The target was a bacterial microcompartment domain-containing protein from Alphaproteobacteria.

Target sequence: MNIRIINAPLPEVVDMLERRMRPEARERLREQRFDAVGVMQTTVADLFYYADIAGKASNVFTVELFGSCPQHVSTLAFFGETSAVRLAMHAIENDAKAF

Starting minibinder sequence: SPSIPERYARRMESYAKELYSGYKATKKKVKNDPKRLKNIRDLYAQTAENMADAMLDEMDDEEERESGGKGREERRARRAARRARRQ

In silico complex, binder last:
């Protein structure tokens, strides 16, 4: 499982992520306050499972990012305060390690 | 061997079933929390559209490689239309 946390992302990085989002998701993102982004790759089968784990662990805004190539891998982004993003990613990592 | 469009139709159906199954299971867990329910519904709608667009882009790419460029203009127009709807 490949997880990355971007703390205090530069405006250019946020712009690049927004371009991978559908317009409705971008509108909702602008209603959020955030200073970090968690990014992970997962399968279609597990997409909602991990989104649920993250949302239960902390207050993060979750979107699927449009990829340029593979259809077998979905990319989730979790926007929130730094501590919220860390909690969400730790919850996902702990679940993946548990059994 | 199935044709290119047939292979991608089967893949789209398979992904759609998996996506809906995951959505349905998660929706059940959050059915009593209106905010989480809305978030899961929005994620499902956005993900379904993204997967369809990505599959069609991949199909167009494979058709381009296999056709030696025949039909390129129409494939490029379809891809541009999909991209415009994401903007």
């Amino acid at each position: 499982m490949n997880i990355r946390i971007i703390n205090a992302p530069l405006p250019e990085v946020v712009d690049m992520l927004e371009r991978r989002m559908r317009p409705e998701a971008r509108e909702r993102l602008r209603e959020q306050r955030f200073d970090a982004v968690g990014v992970m790759q997962t399968t279609v089968a597990d997409l909602f499972y991990y989104a649920d784990i993250a949302g239960k662990a902390s207050n993060v805004f979750t979107v699927e990012l449009f990829g340029s190539c593979p259809q077998h891998v979905s990319t989730l982004a979790f926007f929130g305060e730094t501590s919220a993003v860390r909690l969400a990613m730790h919850a996902i990592e702990n679940d993946a390690k548990a059994f | 061997s199935p044709s290119i469009p047939e292979r991608y139709a089967r893949r789209m159906e398979s992904y759609a079933k998996e996506l809906y199954s995951g959505y349905k299971a998660t929706k059940k867990k959050v059915k009593n929390d209106p905010k989480r329910l809305k978030n899961i519904r929005d994620l499902y709608a956005q993900t379904a559209e993204n997967m369809a667009d990505a599959m069609l882009d991949e199909m167009d790419d494979e058709e381009e490689r296999e056709s030696g460029g025949k039909g390129r203009e129409e494939r490029r127009a379809r891809r541009a239309a999909r991209r415009a709807r994401r903007q």

Nothing here was measured at the bench: the structures and all effects on binding are a model's predictions.

The first step changed the binder's Glu49 to Leu, in helix 2. The glutamate lay against the target's Arg22 and formed a salt bridge with it. Predicted binding was stronger, and this design became the baseline. Leu49 still rested on Arg22, though without the charge pair, and the binder's Asp42 picked up a packing contact with the target's Arg28. An arginine offers a run of methylenes as well as a charge, and since the binder's Asp53 already paired with Arg22, nonpolar contact may have been worth more here than another carboxylate.

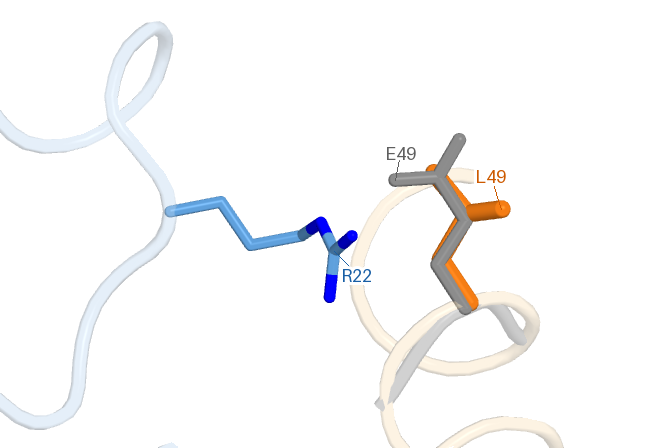
Binder Glu49 to Leu, with the old side chain in gray, the new one in orange and the target's Arg22 in blue. In every panel, a dashed line is a polar contact in that particular model; the discussion ignores those that don't recur across predictions.

In helix 1, the next swap was Thr26 to Val, at a position that sat against the target's Phe48 and Asp52. The modelled interaction got stronger, so Val26 joined Leu49 in the baseline. The valine touched the same target residues. Elsewhere, the binder's Leu43 gained contact with the target's Thr62, while the binder's Ala54 came away from the target's Phe66. Valine has nearly the shape of threonine, with a methyl in place of the hydroxyl, so it probably gave the ring of Phe48 a more hydrophobic neighbour without needing more room.

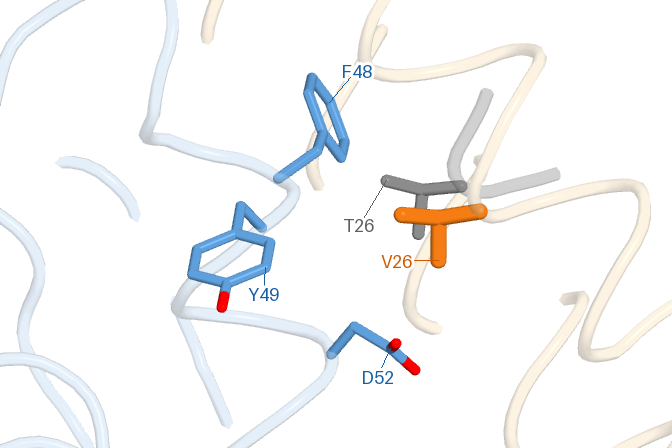
Binder Thr26 to Val, shown with the target's Phe48, Tyr49 and Asp52.

Then came Asn50 to Leu, in helix 2 of the binder. The asparagine hydrogen-bonded to the target's Arg22 and to both the side chain and backbone of Glu64, and it also leaned on Arg22 and Phe66. Predicted binding was far weaker, and the swap was dropped. The binder could no longer be placed on the target with confidence, so there were no new contacts to read. An amide can both donate and accept hydrogen bonds, whereas leucine, although similar in size, does neither. The likely cost was a set of target polar groups left without a partner.

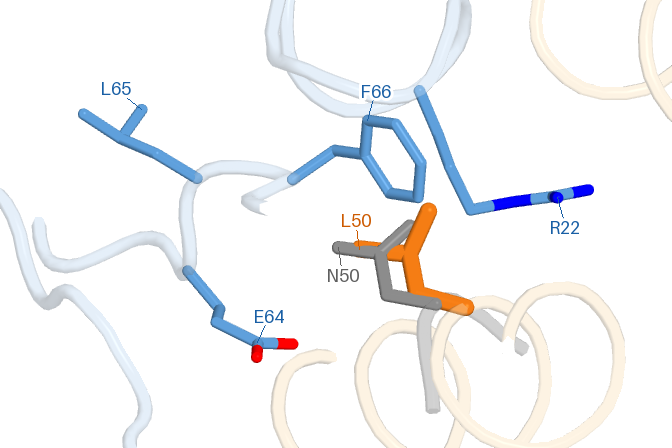
Binder Asn50 to Leu among the target's Arg22, Glu64, Leu65 and Phe66.

Farther along that helix, a step took Glu58 to Tyr. The glutamate had been lying against the target's Pro70. The result was a weaker modelled interaction, and Glu58 stayed. The tyrosine also lay against Pro70. Aromatic rings often stack well on proline, but no benefit appeared here, and the contacts did not explain the loss.

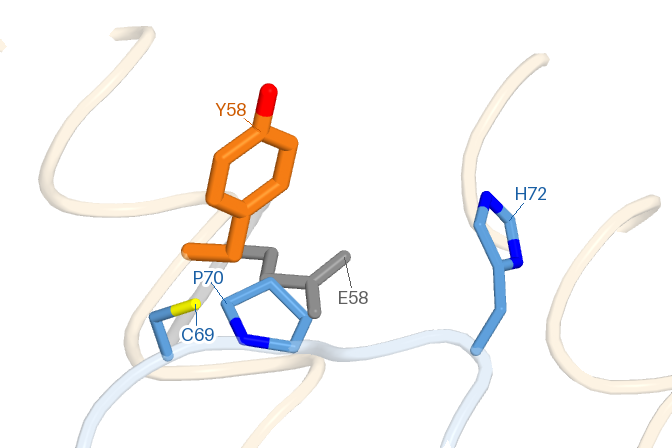
Binder Glu58 to Tyr, near the target's Cys69, Pro70 and His72.

Binder position 49 came up again with Leu49 to His, replacing the side chain that rested on the target's Arg22. With histidine, predicted binding was weaker, so the baseline kept its leucine. His49 remained in contact with Arg22. Its ring is more polar than leucine and may have been a poorer match for the aliphatic part of the arginine, which would also fit leucine's earlier advantage over glutamate.

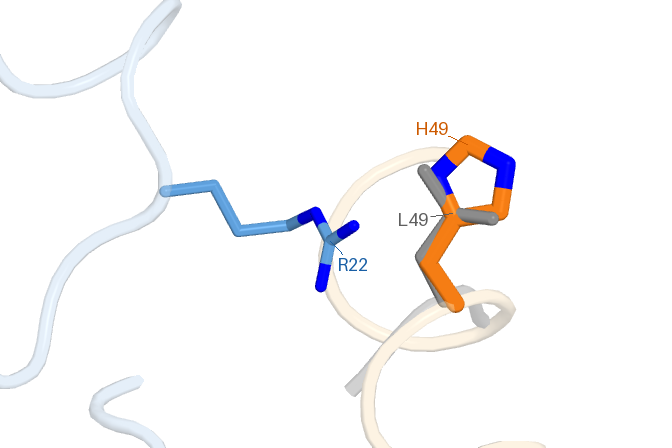
Binder Leu49 to His beside the target's Arg22.

Next the binder's Glu58, the helix 2 neighbour of the target's Pro70, was changed to Leu. The modelled interaction was essentially unchanged, and the swap was not carried forward. Leucine met Pro70 as glutamate and tyrosine had. The negative charge therefore seemed dispensable, while a more hydrophobic side chain brought no gain. Tyrosine's disadvantage may have come from its bulkier, more rigid shape.

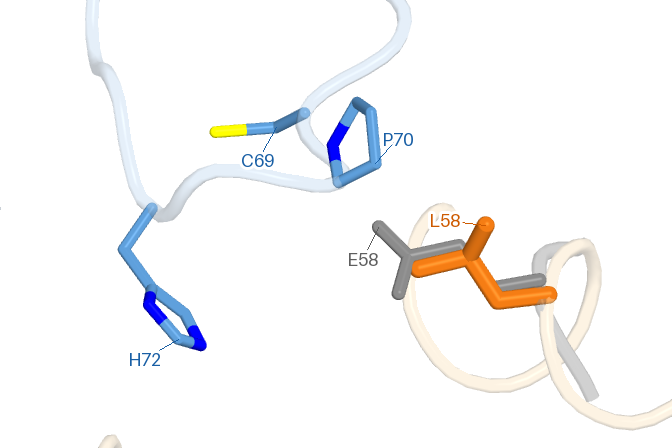
Binder Glu58 to Leu, with the target's Cys69, Pro70 and His72.

The following step was Arg11 to Phe, early in the binder's helix 1, where the arginine only grazed the target's His72. Predicted binding stayed about level, and the baseline kept Arg11. The phenylalanine made a similarly faint contact, now with the target's Gln71. That a charged side chain could give way to an aromatic one with so little effect suggested that this position lay at the rim of the interface.

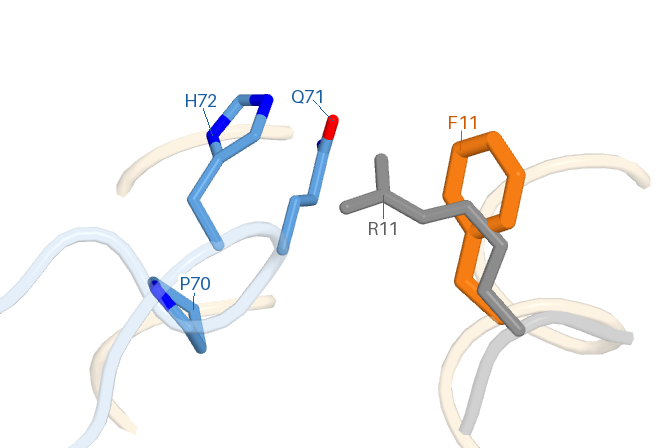
Binder Arg11 to Phe, alongside the target's Pro70, Gln71 and His72.

Toward the other end of helix 1, a swap changed Lys29 to Arg. The lysine formed a salt bridge with the target's Asp52 while sitting close to the like charge of the target's Lys56. The modelled interaction got weaker, and lysine was retained. Arg29 had the same pairing with Asp52 and the same proximity to Lys56, so the contacts alone gave no explanation. Perhaps the broader guanidinium group fitted less comfortably between an attractive charge and a repulsive one.

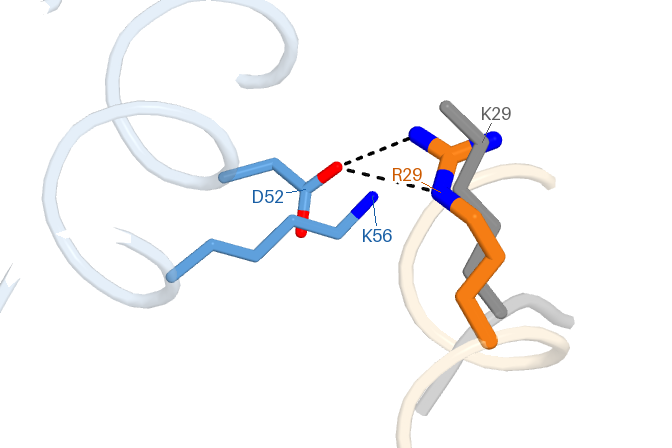
Binder Lys29 to Arg, with the target's Asp52 and Lys56.

At the same position, Lys29 to Tyr put a neutral ring in place of the amine that paired with the target's Asp52 and lay near its Lys56. This made predicted binding much weaker, and the baseline stood. Tyr29 found no stable partner on the target, and the binder's Leu43 lost its contact with the target's Thr62. Any relief from repulsion by Lys56 apparently fell well short of paying for the lost salt bridge. Taken with the arginine result, this pointed to a need for positive charge, preferably in the form of lysine.

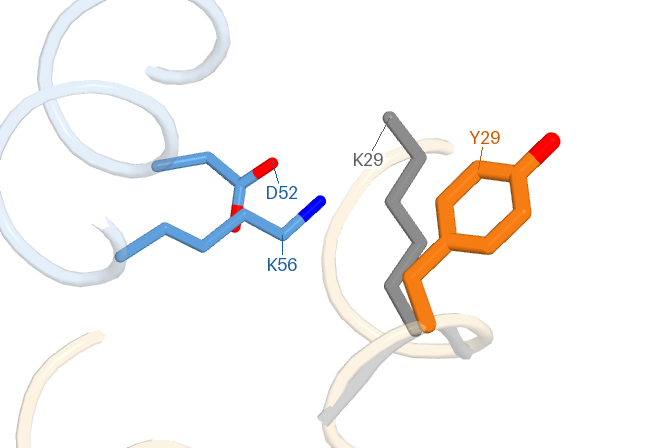
Binder Lys29 to Tyr, drawn with the target's Asp52 and Lys56.

The binder's C-terminal residue was changed next, Gln87 to His, in the tail after helix 3. The glutamine used its backbone to hydrogen-bond with the target's Arg26. Predicted binding came out weaker, and the swap was set aside. His87 only brushed the target's Arg19, Pro23, Arg26 and Phe66, and the hydrogen bond was gone. A side chain can influence where its own backbone lies, and histidine may have shifted the tail enough to trade a defined bond for glancing contacts.

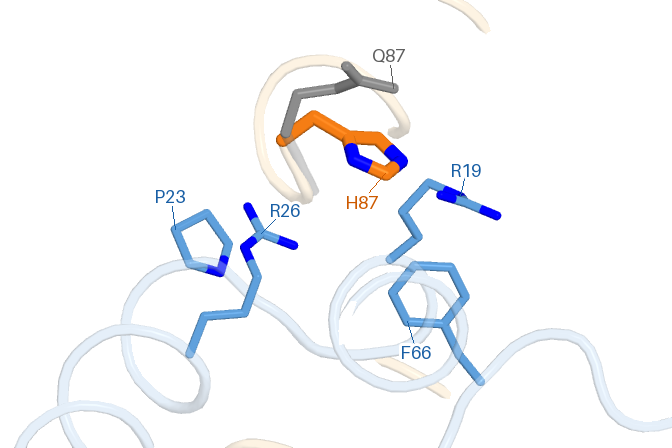
Binder Gln87 to His near the target's Arg19, Pro23, Arg26 and Phe66.

In the middle of helix 2, a step changed Thr47 to Arg. The threonine was tucked against the target's Leu47 and Glu64. The modelled interaction became far weaker, so Thr47 remained. The new contacts looked attractive in isolation: the arginine kept that packing, formed a salt bridge with Glu64 and hydrogen-bonded to the backbone of the target's Pro70. The binder's Arg11, Arg36 and Asn39 also gained hydrogen bonds, respectively to the target's Gln71 and the backbones of its Asp52 and Thr62. However, the binder's Leu19 came off the target's Val44, and its Leu43 came off Thr62. Accommodating so long a side chain probably disturbed the close fit of both helices, at a cost the added polar bonds could not cover.

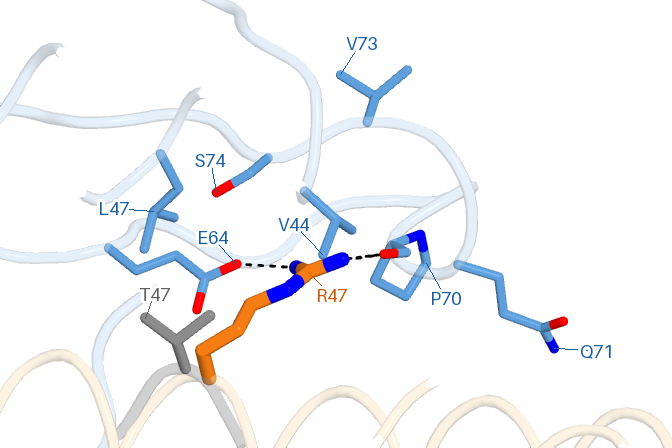
Binder Thr47 to Arg, with target residues including Val44, Leu47, Glu64 and Pro70.

Back in helix 1, the swap was Tyr23 to Trp, at a residue that sat against the target's Phe48. Much weaker predicted binding followed, and the tyrosine was kept. No reliable arrangement of the complex emerged, which left the cause uncertain. In the starting design, Phe48 was also surrounded by binder positions 19, 26, 40, 43 and 44, so there may simply have been no space for the larger indole ring.

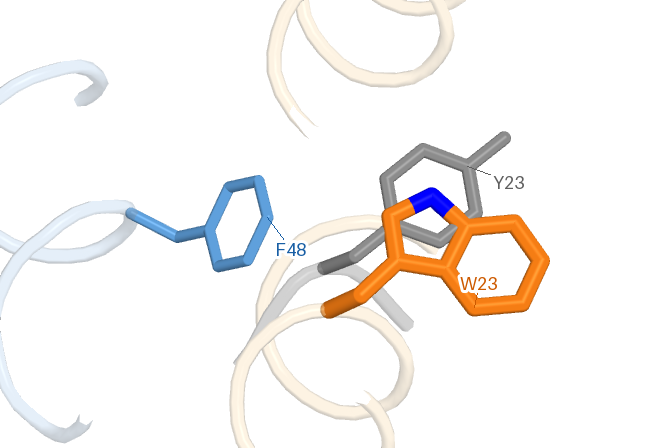
Binder Tyr23 to Trp beside the target's Phe48.

Another step changed Leu49 to Met, in the helix 2 position lying on the target's Arg22. There was no appreciable change in the modelled interaction, and leucine stayed in the baseline. Methionine lay on Arg22 as well. With leucine and methionine about equal, and glutamate and histidine each behind leucine, the position seemed to favor a nonpolar side chain without being particular about branching.

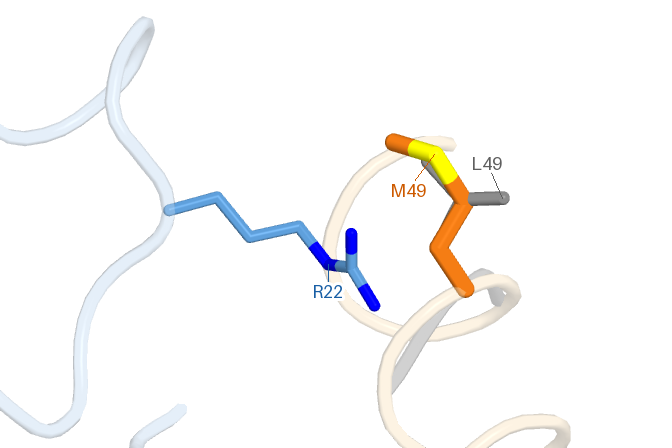
Binder Leu49 to Met, shown with the target's Arg22.

One helical turn along, Asp53 to His replaced the binder carboxylate that formed a salt bridge with the target's Arg22. Predicted binding weakened sharply, and the swap was discarded. The binder's position on the target became too uncertain to interpret. Histidine is mostly neutral at physiological pH and would be a poor substitute in an ion pair. With Glu49 already gone from the baseline, this swap probably deprived Arg22 of its remaining acidic partner on the binder.

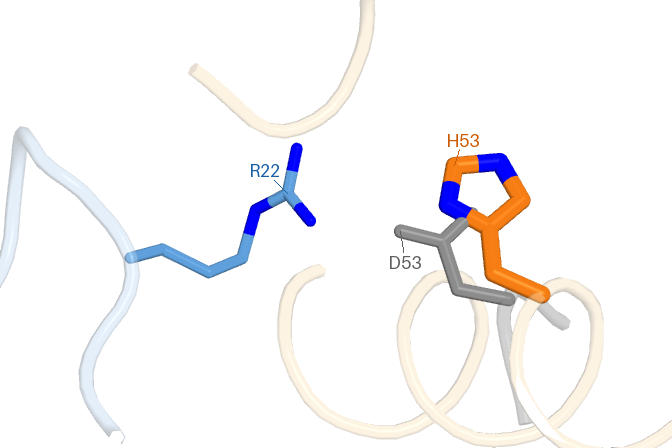
Binder Asp53 to His next to the target's Arg22.

The swap of Leu19 to Phe, in helix 1, involved a side chain nestled against the target's Val44 and Phe48. The modelled interaction was far weaker, and Leu19 was left in place. Phe19 touched the same residues, and the binder's Thr47 even gained a hydrogen bond to the target's Glu64, so the contacts did not account for the drop. As at position 23, a larger, rigid side chain may have strained the fit around Phe48.

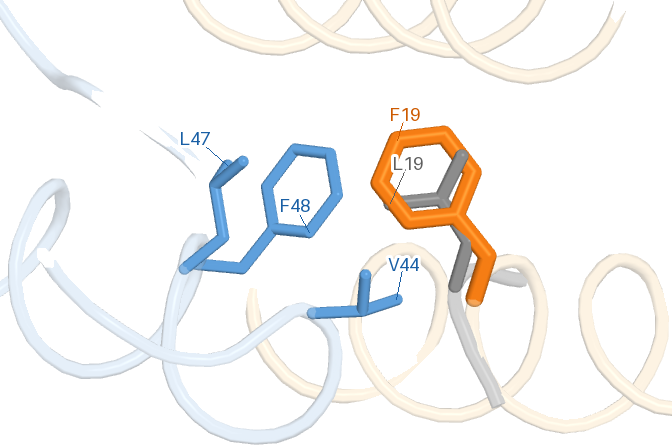
Binder Leu19 to Phe among the target's Val44, Leu47 and Phe48.

A turn earlier in helix 1, a step changed Tyr15 to Gln. In the starting design the tyrosine had lain against the target's Val44 and His72 and hydrogen-bonded to the backbone of Gln71, but in the current baseline it only skimmed Val44. Predicted binding grew stronger, and Gln15 entered the baseline. The glutamine made just light contact with Val44 and His72, so no clear new interaction explained the gain. A smaller, flexible polar side chain may have suited this edge better than a ring that was no longer well packed.

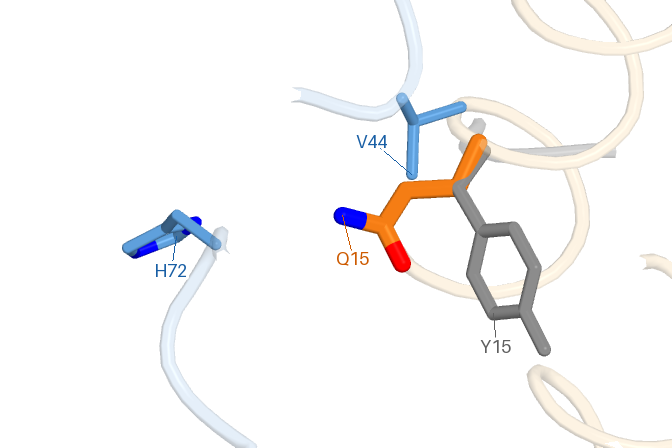
Binder Tyr15 to Gln, with the target's Val44 and His72.

The best design of the run thus combined Glu49 to Leu, Thr26 to Val and Tyr15 to Gln. Its predicted binding was far stronger than that of the starting design, and its interface was modelled with confidence.

Final minibinder sequence: SPSIPERYARRMESQAKELYSGYKAVKKKVKNDPKRLKNIRDLYAQTALNMADAMLDEMDDEEERESGGKGREERRARRAARRARRQ

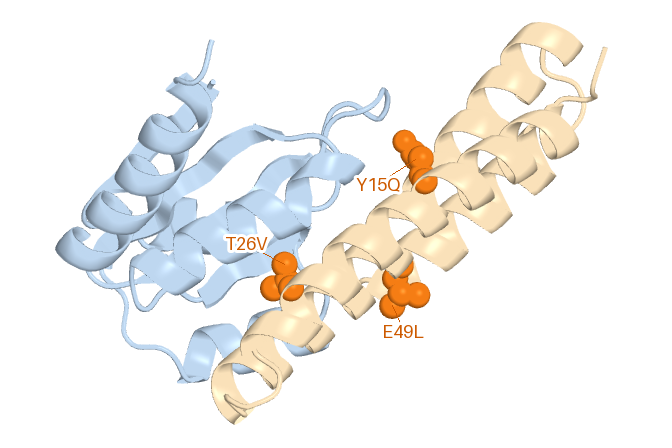
The whole final complex, with the target in pale blue, the binder in pale orange and the changed side chains Gln15, Val26 and Leu49 as orange spheres.

For this target, the predictions favored a closely fitted hydrophobic surface around Phe48. The binder supplied it through Leu19, Tyr23 and Val26 in helix 1 and Ile40, Leu43 and Tyr44 in helix 2, with Leu43 also reaching the target's Leu47 and its strand from Thr62 to Glu64. Those helix 2 residues were never varied, so the case for them rested on contacts alone. Position 26 did better with a small nonpolar side chain, while enlarging position 19 or 23, or putting arginine at the nearby position 47, made the modelled interaction much weaker.

Around the target's Arg22 and Glu64, the predictions favored a division of labour on the binder: a hydrogen-bonding amide at 50, a carboxylate at 53, and leucine or methionine at 49. They also preferred lysine at 29 opposite the target's Asp52, glutamine over histidine at 87 near its Arg26, and glutamine over tyrosine at 15. Binder positions 11 and 58 offered no gain from the hydrophobic residues tried. The changes to avoid, by these predictions, were adding bulk to the packed centre, even when it brought extra hydrogen bonds, and removing the polar partners of the target's Arg22, Asp52 and Glu64.